Recognition of a bacterial cold-shock domain protein by an antibody Fv

The starting design is an antibody Fv set against the strands and loops of a bacterial cold-shock domain (CSD) protein.

Target sequence: MEMREIGIVKWYDSCGGSGYIARKKGEDVYVHQSAVRSGTVGCYLREGVAVEFTLIEDSEGSRAHDVVLIR

Starting design: VH: QVQLVQSGAEVKKPGSSVKVSCKASGGTFSHQPIHWVRQAPGQGLEWMGGILPISGITDYNQRFKGRVTITADESTSTAYMELSSLRSEDTAVYYCARPGGKHYSTRYFSYWGQGTLVTVSS VL: DIVMTQTPLSLSVTPGQPASISCRSSQSLVTSGGNNKLHWYLQKPGQSPQLLIYFASRRLSGVPDRFSGSGSGTDFTLKISRVEAEDVGVYYCMQSLELPLTFGQGTKLEIK

Structure prediction before any mutation:
Amino acid sequence: MEMREIGIVKWYDSCGGSGYIARKKGEDVYVHQSAVRSGTVGCYLREGVAVEFTLIEDSEGSRAHDVVLIR
Amino acid sequence: QVQLVQSGAEVKKPGSSVKVSCKASGGTFSHQPIHWVRQAPGQGLEWMGGILPISGITDYNQRFKGRVTITADESTSTAYMELSSLRSEDTAVYYCARPGGKHYSTRYFSYWGQGTLVTVSS
Amino acid sequence: DIVMTQTPLSLSVTPGQPASISCRSSQSLVTSGGNNKLHWYLQKPGQSPQLLIYFASRRLSGVPDRFSGSGSGTDFTLKISRVEAEDVGVYYCMQSLELPLTFGQGTKLEIK
């Protein structure tokens, strides 16, 4: 079963298309615009937006996959 | 390969401030946080705070109550830690440390600077 | 703050014999990712700390296989199967689940 988390976008650079999601516990999670579901990149993420995502965590770091905005 | 080189030892008087630098080479400076950990003589390790250079966002250990300021200069790949209102209890070796990896990594430290001894005495 | 408690605080070992160091956290260190946010460092005399084990059991590249980490949740162990002279120093566990990051008190390993 896919592990999904909810987090809040902590910081996002719309020009560079990347940012970080704060979690309830654990380190911040890197997000790239290409990981946002729906195929539309960058412009929907901003500080304060709630998201749901799959956490990928390995020796390279923590990053988000399949990111969905939550109303 | 990642290397962290810190500024040299300092002797300071109580009430003054110290600013320690940490120059990173190798790797990607902007997306890898730099943390500061200190060790008083004969004592264990104490996390002070960290910064993510690309965002400028910092996290601080509240034990220091605003006496610590951490900054980063992307153009020189250098992080700084400034500790103000120095006390004799602040005598310690100050380390900068960085996680490994290509992306924002976890908060465990693969790379450490050589340490900077700061001595606070009157 | 998450309190990390190491035992023993000091350990004297005959070369070639095993060593075991315990680390306990005041709360569980596992997250939804399944990894325990517990790491082990060695500080050799006169040196900066060096990472040995991350995520409780993952050995960093270049660390000898006589070092192994185990445990989950709140109880963790670092084992050295056969202690060598170069293993002397102070061992620290550290949790990275929550800020502030916190270390155990350290375990000094000496050779008899």

Every verdict on binding comes from a prediction, and the structures too are computed rather than measured. Numbering runs sequentially along each chain and follows no antibody scheme.

The heavy chain covers the target's aromatic residues. Heavy-chain I54, S55 and I57 lie against target W11, heavy-chain H31, L52 and Y104 meet target Y20, and heavy-chain H103 rests on target Y30. The light chain faces charged ground: light-chain K37 forms salt bridges with target E27 and E57, while light-chain S32 and N35 hydrogen-bond to target E5 and E57, respectively. Each variant is made from, and compared with, the best design so far, called the template.

1. The heavy chain takes S to N at position 55 and R to K at 107, and the light chain S to D at 32. The old residues touch target W11, E27 and E5, respectively. Computed binding goes down sharply, and no reliable pose emerges. An aspartate facing target E5 could be repelled, though that swap is not tested alone.

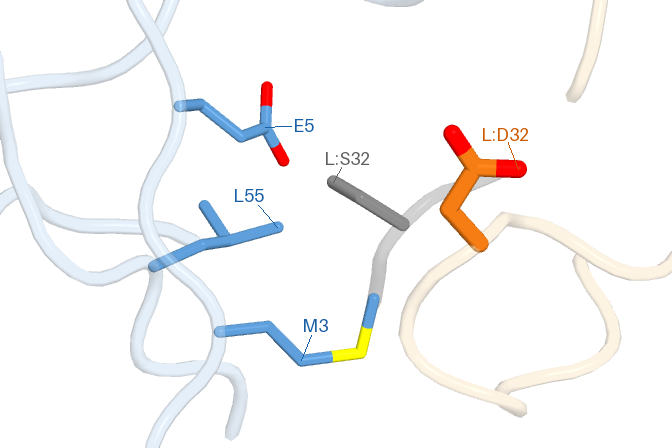
Light-chain S to D at position 32 near target M3, E5 and L55, with the old side chain gray, the new one orange and target residues blue. Only one of the repeated predictions is pictured each time, with dashes for its possible hydrogen bonds; only those that persist from model to model count as bonds in the text.

2. The swaps are all light-chain: G to H at position 33, K to S at 37 and E to Y at 98. The glycine grazes the target, the lysine pairs with target E27 and E57, and the glutamate with target K25. This variant is expected to be a much weaker binder. Its placement is uncertain, but removing both salt-bridging side chains is a plausible cause.

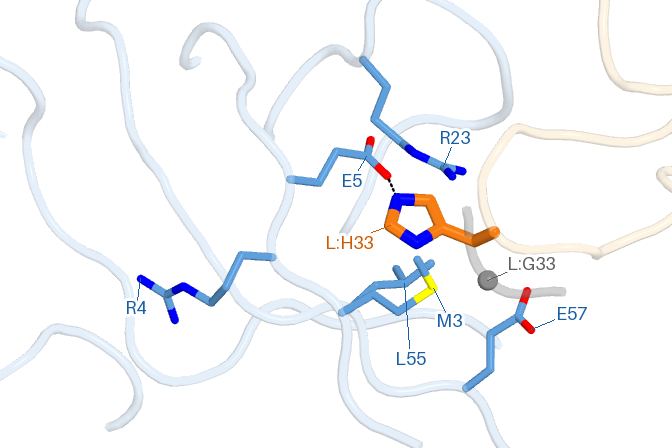
Light-chain G to H at position 33 among target E5, R23, L55 and E57.

3. The heavy chain changes H to V at position 31, K to R at 102 and T to G at 106. The histidine hydrogen-bonds to target Y20, the lysine's backbone bonds to target E60, and the threonine skims target E27 and G61. Binding is predicted to be worse, with no dependable pose. Valine cannot reproduce the histidine's side-chain bond, which may contribute.

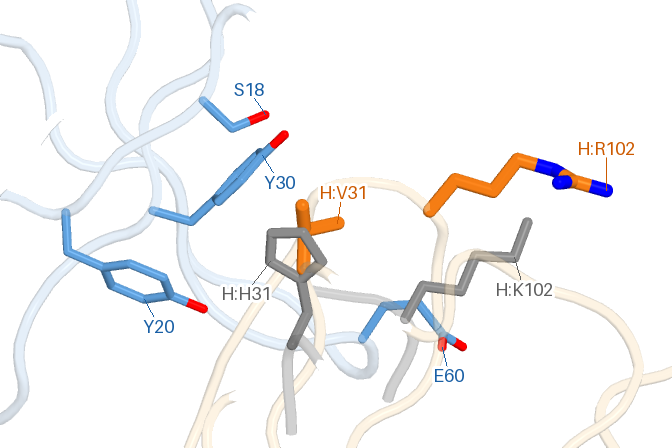
Heavy-chain H to V at position 31 and K to R at 102, with target Y20, Y30 and E60.

4. Heavy-chain H to Y at position 103 and T to S at 106 accompany light-chain T to S at 31. The histidine rests on target Y30, while both threonines make only glancing contact. Computed binding goes up, and this variant becomes the template. Heavy-chain Y103 lies against target Y30, E60 and R63, its backbone bonding to target Y20 and E60, and light-chain S31 hydrogen-bonds to target E57. The larger ring and the added bond to a carboxylate may both help.

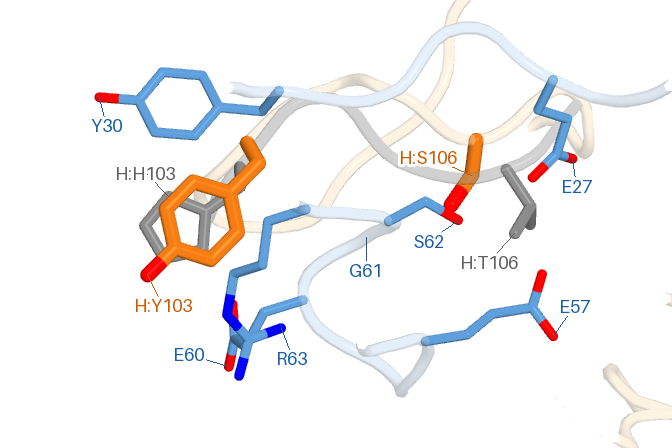
Heavy-chain H to Y at position 103 and T to S at 106, with target E27, Y30, E60 and R63.

5. The only swap is light-chain N to L at position 35. The asparagine hydrogen-bonds to both the backbone and the side chain of target E57. The change is expected to reduce affinity greatly. Leucine touches target E57 and D58 but makes neither bond. Since the two side chains are similar in size, the polar amide is probably what this site needs.

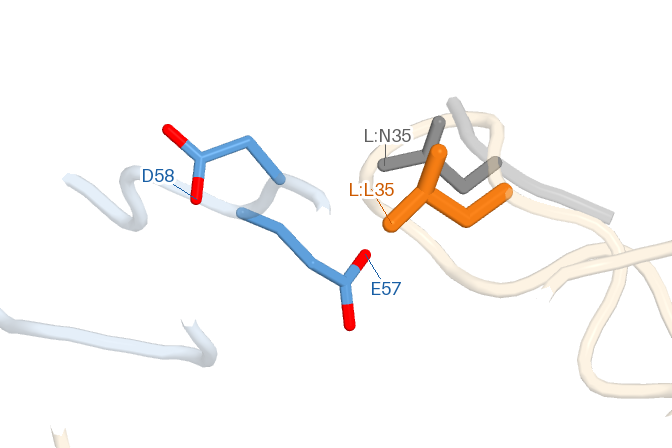
Light-chain N to L at position 35 beside target E57 and D58.

6. Heavy-chain I to T at position 54 and R to Y at 107 join light-chain S to A at 31. The isoleucine contacts target W11, the arginine target G26 and E27, and the serine target E57. The variant is predicted to bind far worse and cannot be placed with confidence. Losing a positive charge and a hydroxyl beside acidic residues may be responsible, as may poorer cover for the tryptophan.

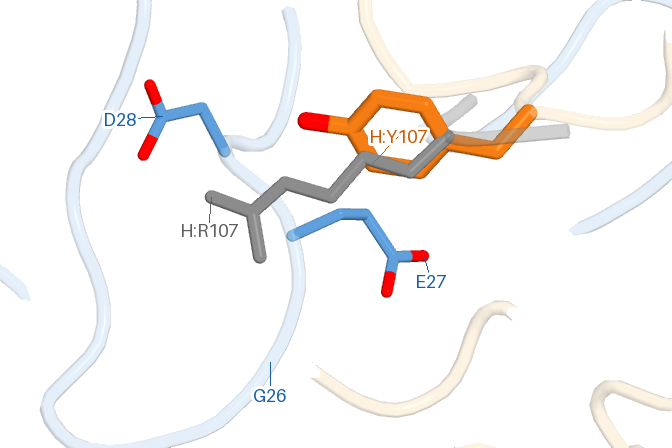
Heavy-chain R to Y at position 107 beside target G26, E27 and D28.

7. The heavy chain takes Y to V at position 103, S to Y at 105 and S to T at 106. Its Y103 spans target Y30, E60 and R63, its S105 bonds to the backbone of target S62, and its S106 brushes the surface. Computed binding goes down steeply. Without a trustworthy pose, one can only suspect that the loop loses a useful ring and gains another where room is short.

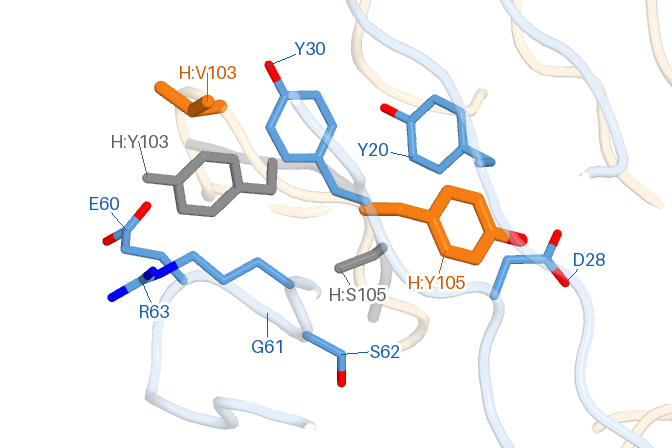
Heavy-chain Y to V at position 103 and S to Y at 105, with target Y20, Y30, S62 and R63.

8. Heavy-chain I to N at position 54 and S to Y at 55 come with light-chain N to T at 35. The old heavy-chain pair touches target W11, and the light-chain asparagine holds target E57. A much weaker binder is expected. Heavy-chain Y55 reaches target W11, S18 and Y20, but heavy-chain N54 has no lasting contact and light-chain T35 scarcely reaches target E57. Those losses seem to outweigh anything the tyrosine adds.

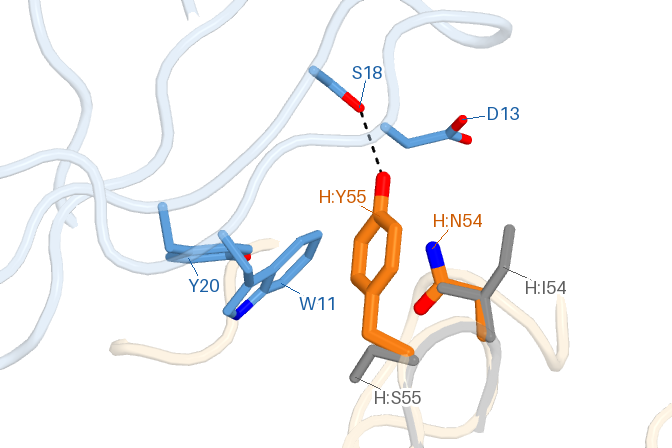
Heavy-chain I to N at position 54 and S to Y at 55 near target W11, S18 and Y20, with the old binder laid onto the new pose.

9. Heavy-chain S to T at position 105 is made alone. The serine touches target S62 and hydrogen-bonds to its backbone. The swap is expected to enhance affinity and is carried into the template. Threonine keeps the bond and also nestles against target Y20, D28, V29 and Y30. Its extra methyl group apparently fills a small hollow while the hydroxyl stays engaged.

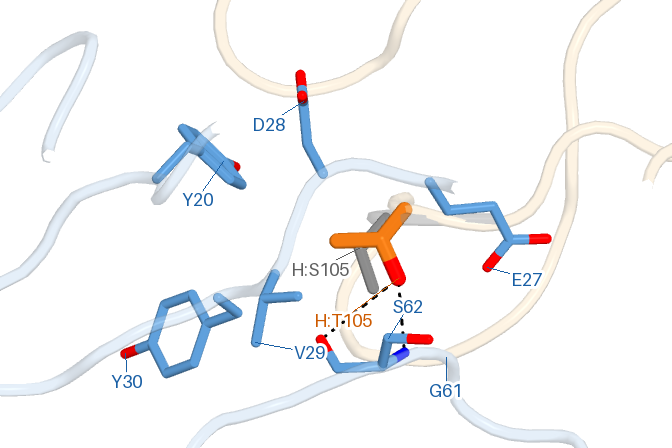
Heavy-chain S to T at position 105 among target Y20, D28, V29, Y30 and S62.

10. The heavy chain changes Y to F at position 103, T to A at 105 and S to K at 106. The tyrosine lies on target Y30, E60 and R63, the threonine occupies its hollow, and the serine grazes target E27 and G61. Computed binding goes down. The lysine bonds to the backbone of target S59, but the phenylalanine loses the ring's packing and the alanine hardly touches anything. The emptied hollow is one likely cost.

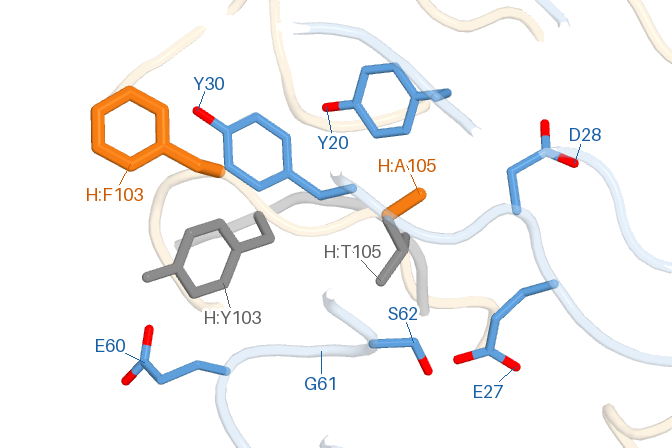
Heavy-chain Y to F at position 103 and T to A at 105, with target Y20, Y30, E60 and S62.

11. This variant combines heavy-chain I to L at position 54, Y to Q at 103 and S to D at 106. The isoleucine meets target W11, the tyrosine target Y30, E60 and R63, and the serine sits near target E27. Predicted binding is far worse, and the pose is unresolved. Loss of the ring and a new negative charge near target E27 are both possible reasons.

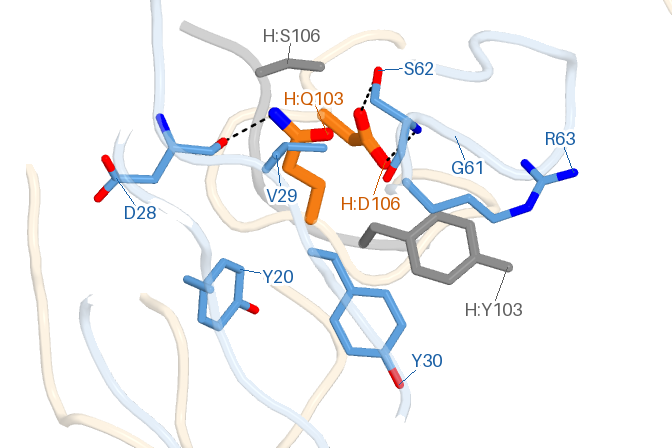
Heavy-chain Y to Q at position 103 and S to D at 106, with target D28, Y30, G61 and R63.

12. Light-chain N to L at position 35 returns, now on the template carrying heavy-chain T105. The asparagine still bonds to the backbone and side chain of target E57. The result is expected to be a weaker binder. Leucine again leans on target E57 and D58, and new bonds elsewhere, including one from heavy-chain Y108 to the backbone of target S59, do not appear to replace the amide.

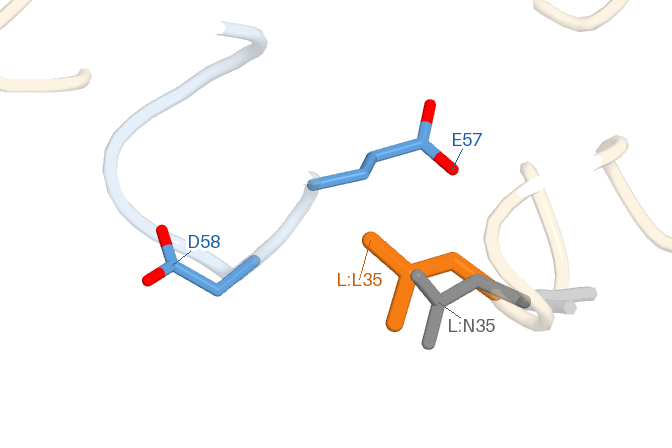
Light-chain N to L at position 35, with target E57 and D58.

13. The heavy chain takes I to V at position 54, T to A at 58 and Y to G at 104. The isoleucine touches target W11, the threonine has no stable contact, and the tyrosine by now only brushes target E60. Computed binding goes up, giving a new template. Valine stays on target W11, while the alanine and glycine offer little contact. Heavy-chain H31 shifts its packing from target W11 to Y20. The contacts do not clearly explain the gain, though glycine may let the loop settle more easily.

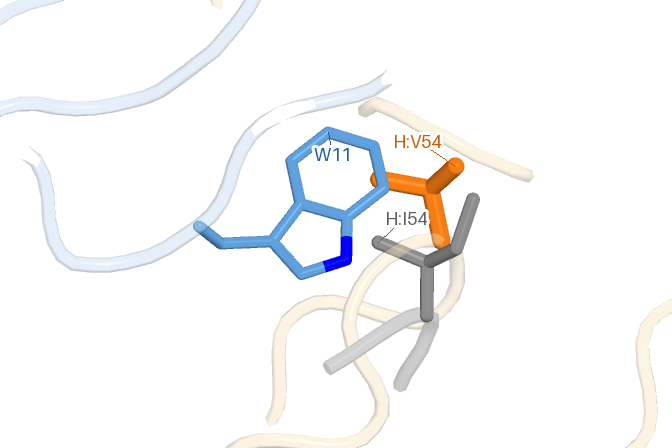
Heavy-chain I to V at position 54 beside target W11.

14. Heavy-chain G to L at position 101 and T to H at 105 are paired with light-chain S to F at 32. The glycine skims target S59 and E60, the threonine fills the hollow, and the serine bonds to target E5 and R23. Together they are expected to reduce affinity greatly. Leucine meets target E60 and G61, histidine bonds to target D28, and phenylalanine covers target M3, R4 and E5. These bulkier contacts seem a poor exchange for two well-placed hydroxyls.

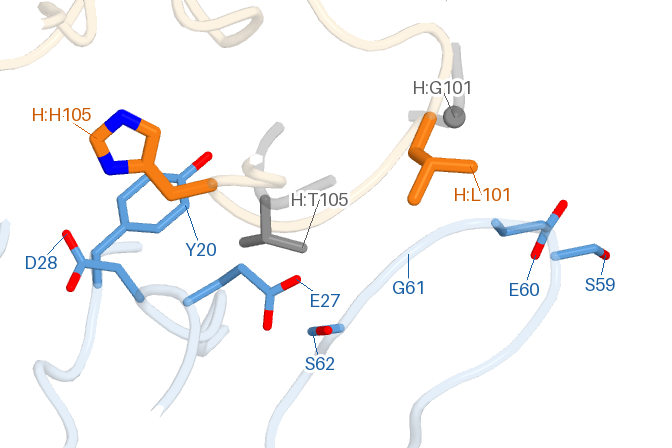
Heavy-chain G to L at position 101 and T to H at 105, with target D28, E60, G61 and S62.

15. Heavy-chain V to I at position 54 and T to S at 105 come with light-chain N to M at 35. The old residues engage target W11, the hollow and target E57, respectively. The variant is predicted to bind worse. Isoleucine still touches the tryptophan, serine keeps only the bond to target S62, and methionine meets target E57 and D58 without hydrogen bonds. The missing methyl and amide probably both count, as the earlier single swaps suggest.

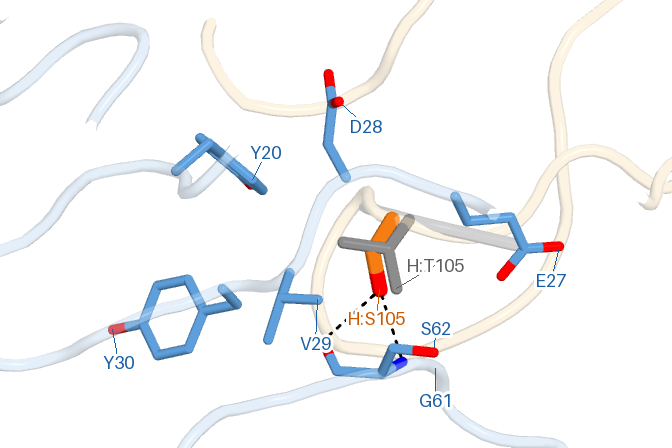
Heavy-chain T to S at position 105 among target Y20, D28, V29, Y30 and S62.

16. Heavy-chain L to G at position 52 joins light-chain S to G at 32 and F to Y at 55. The leucine rests on target Y20, the serine bonds to target E5 and R23, and the phenylalanine touches target D58. Computed binding goes down by a wide margin. All three positions lose firm contact, and heavy-chain H31 also leaves target Y20. Thinning the interface on both chains is the likely cause.

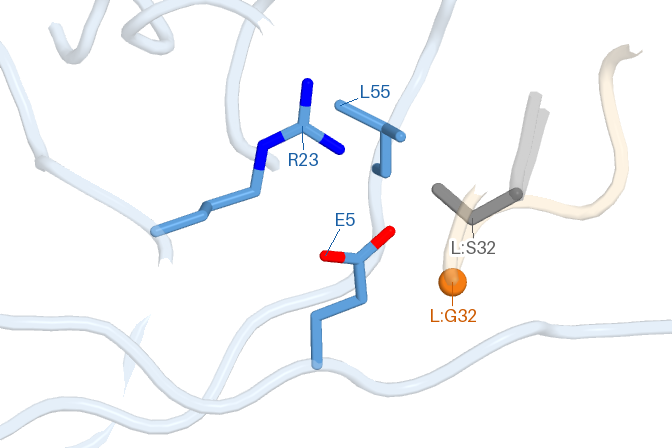
Light-chain S to G at position 32 near target E5, R23 and L55.

17. The heavy chain changes S to T at position 55, G to A at 100 and Y to F at 103. The serine touches target W11, the glycine has no regular partner, and the tyrosine lies on target Y30, E60 and R63. Computed binding is about level, and the template stays. Threonine adds contact with target Y20, and phenylalanine here keeps all the tyrosine's contacts, suggesting that the ring matters more than its hydroxyl.

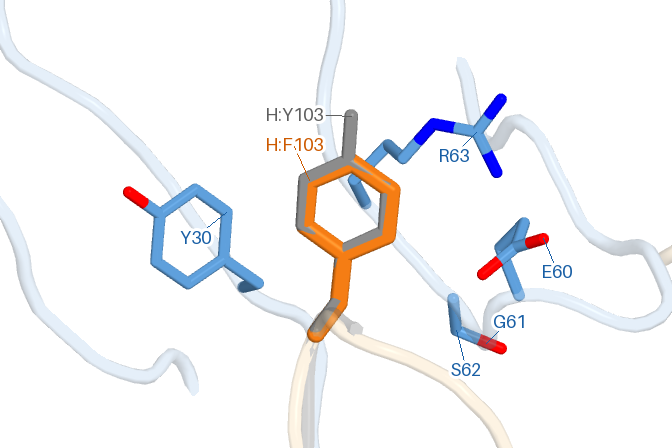
Heavy-chain Y to F at position 103 beside target Y30, E60 and R63.

18. Heavy-chain T to N at position 105 accompanies light-chain F to L at 55 and L to I at 97. The threonine sits in the hollow, the phenylalanine on target D58, and the leucine just reaches target G26. The swaps are expected to reduce affinity. Light-chain L55 meets target S59, and light-chain I97 makes a backbone bond with target G26. The asparagine bonds to the backbones of target D28 and S62 but packs only against target Y20, so a looser fit in the hollow may be to blame.

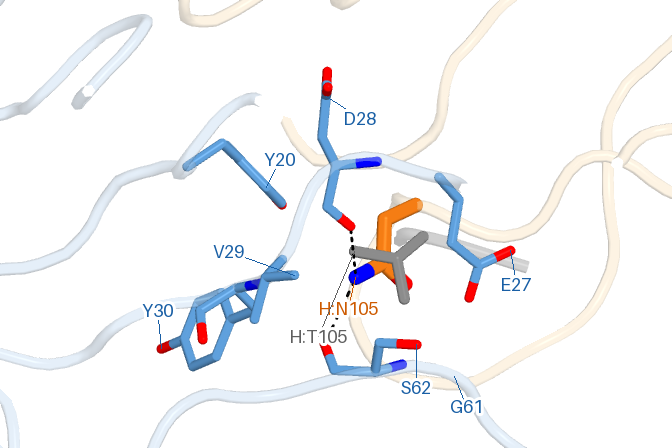
Heavy-chain T to N at position 105 among target Y20, D28, V29, Y30 and S62.

The best design is variant 13, which is predicted to bind far better than the start and has a confidently modelled interface. It carries heavy-chain V54, A58, Y103, G104, T105 and S106, together with light-chain S31.

Final design: VH: QVQLVQSGAEVKKPGSSVKVSCKASGGTFSHQPIHWVRQAPGQGLEWMGGILPVSGIADYNQRFKGRVTITADESTSTAYMELSSLRSEDTAVYYCARPGGKYGTSRYFSYWGQGTLVTVSS VL: DIVMTQTPLSLSVTPGQPASISCRSSQSLVSSGGNNKLHWYLQKPGQSPQLLIYFASRRLSGVPDRFSGSGSGTDFTLKISRVEAEDVGVYYCMQSLELPLTFGQGTKLEIK

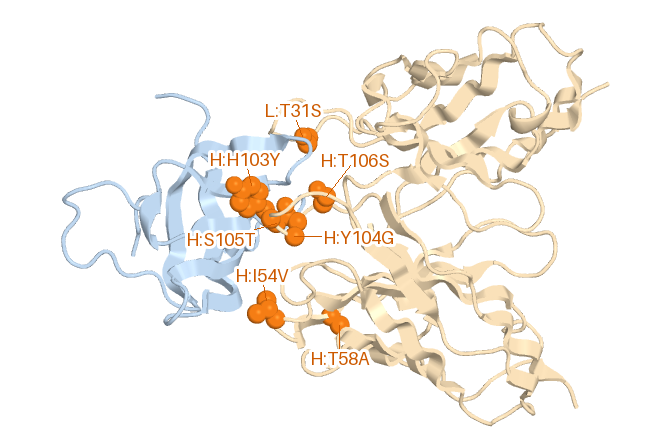
The final complex, with the target pale blue, the binder pale orange and side chains that differ from the start as orange spheres.

The predictions most clearly favor two residues, each tested by a single swap: threonine at heavy-chain 105, which fits between target Y20, D28, V29 and Y30 while bonding to target S62, and asparagine at light-chain 35, which holds target E57. Evidence from combined swaps is less direct. It favors a tyrosine or phenylalanine ring at heavy-chain 103, aliphatic side chains at heavy-chain 52 and 54 against target Y20 and W11, and small hydroxyl side chains at light-chain 31 and 32. Positive charges at light-chain 37 and heavy-chain 107 appear to suit the acidic surface around target E27, while heavy-chain 104 can do without a side chain. The predictions disfavor trading the light chain's hydrogen bonds for hydrophobic contact, adding acids beside the target's glutamates, and making heavy-chain 105 either smaller or bulkier than threonine.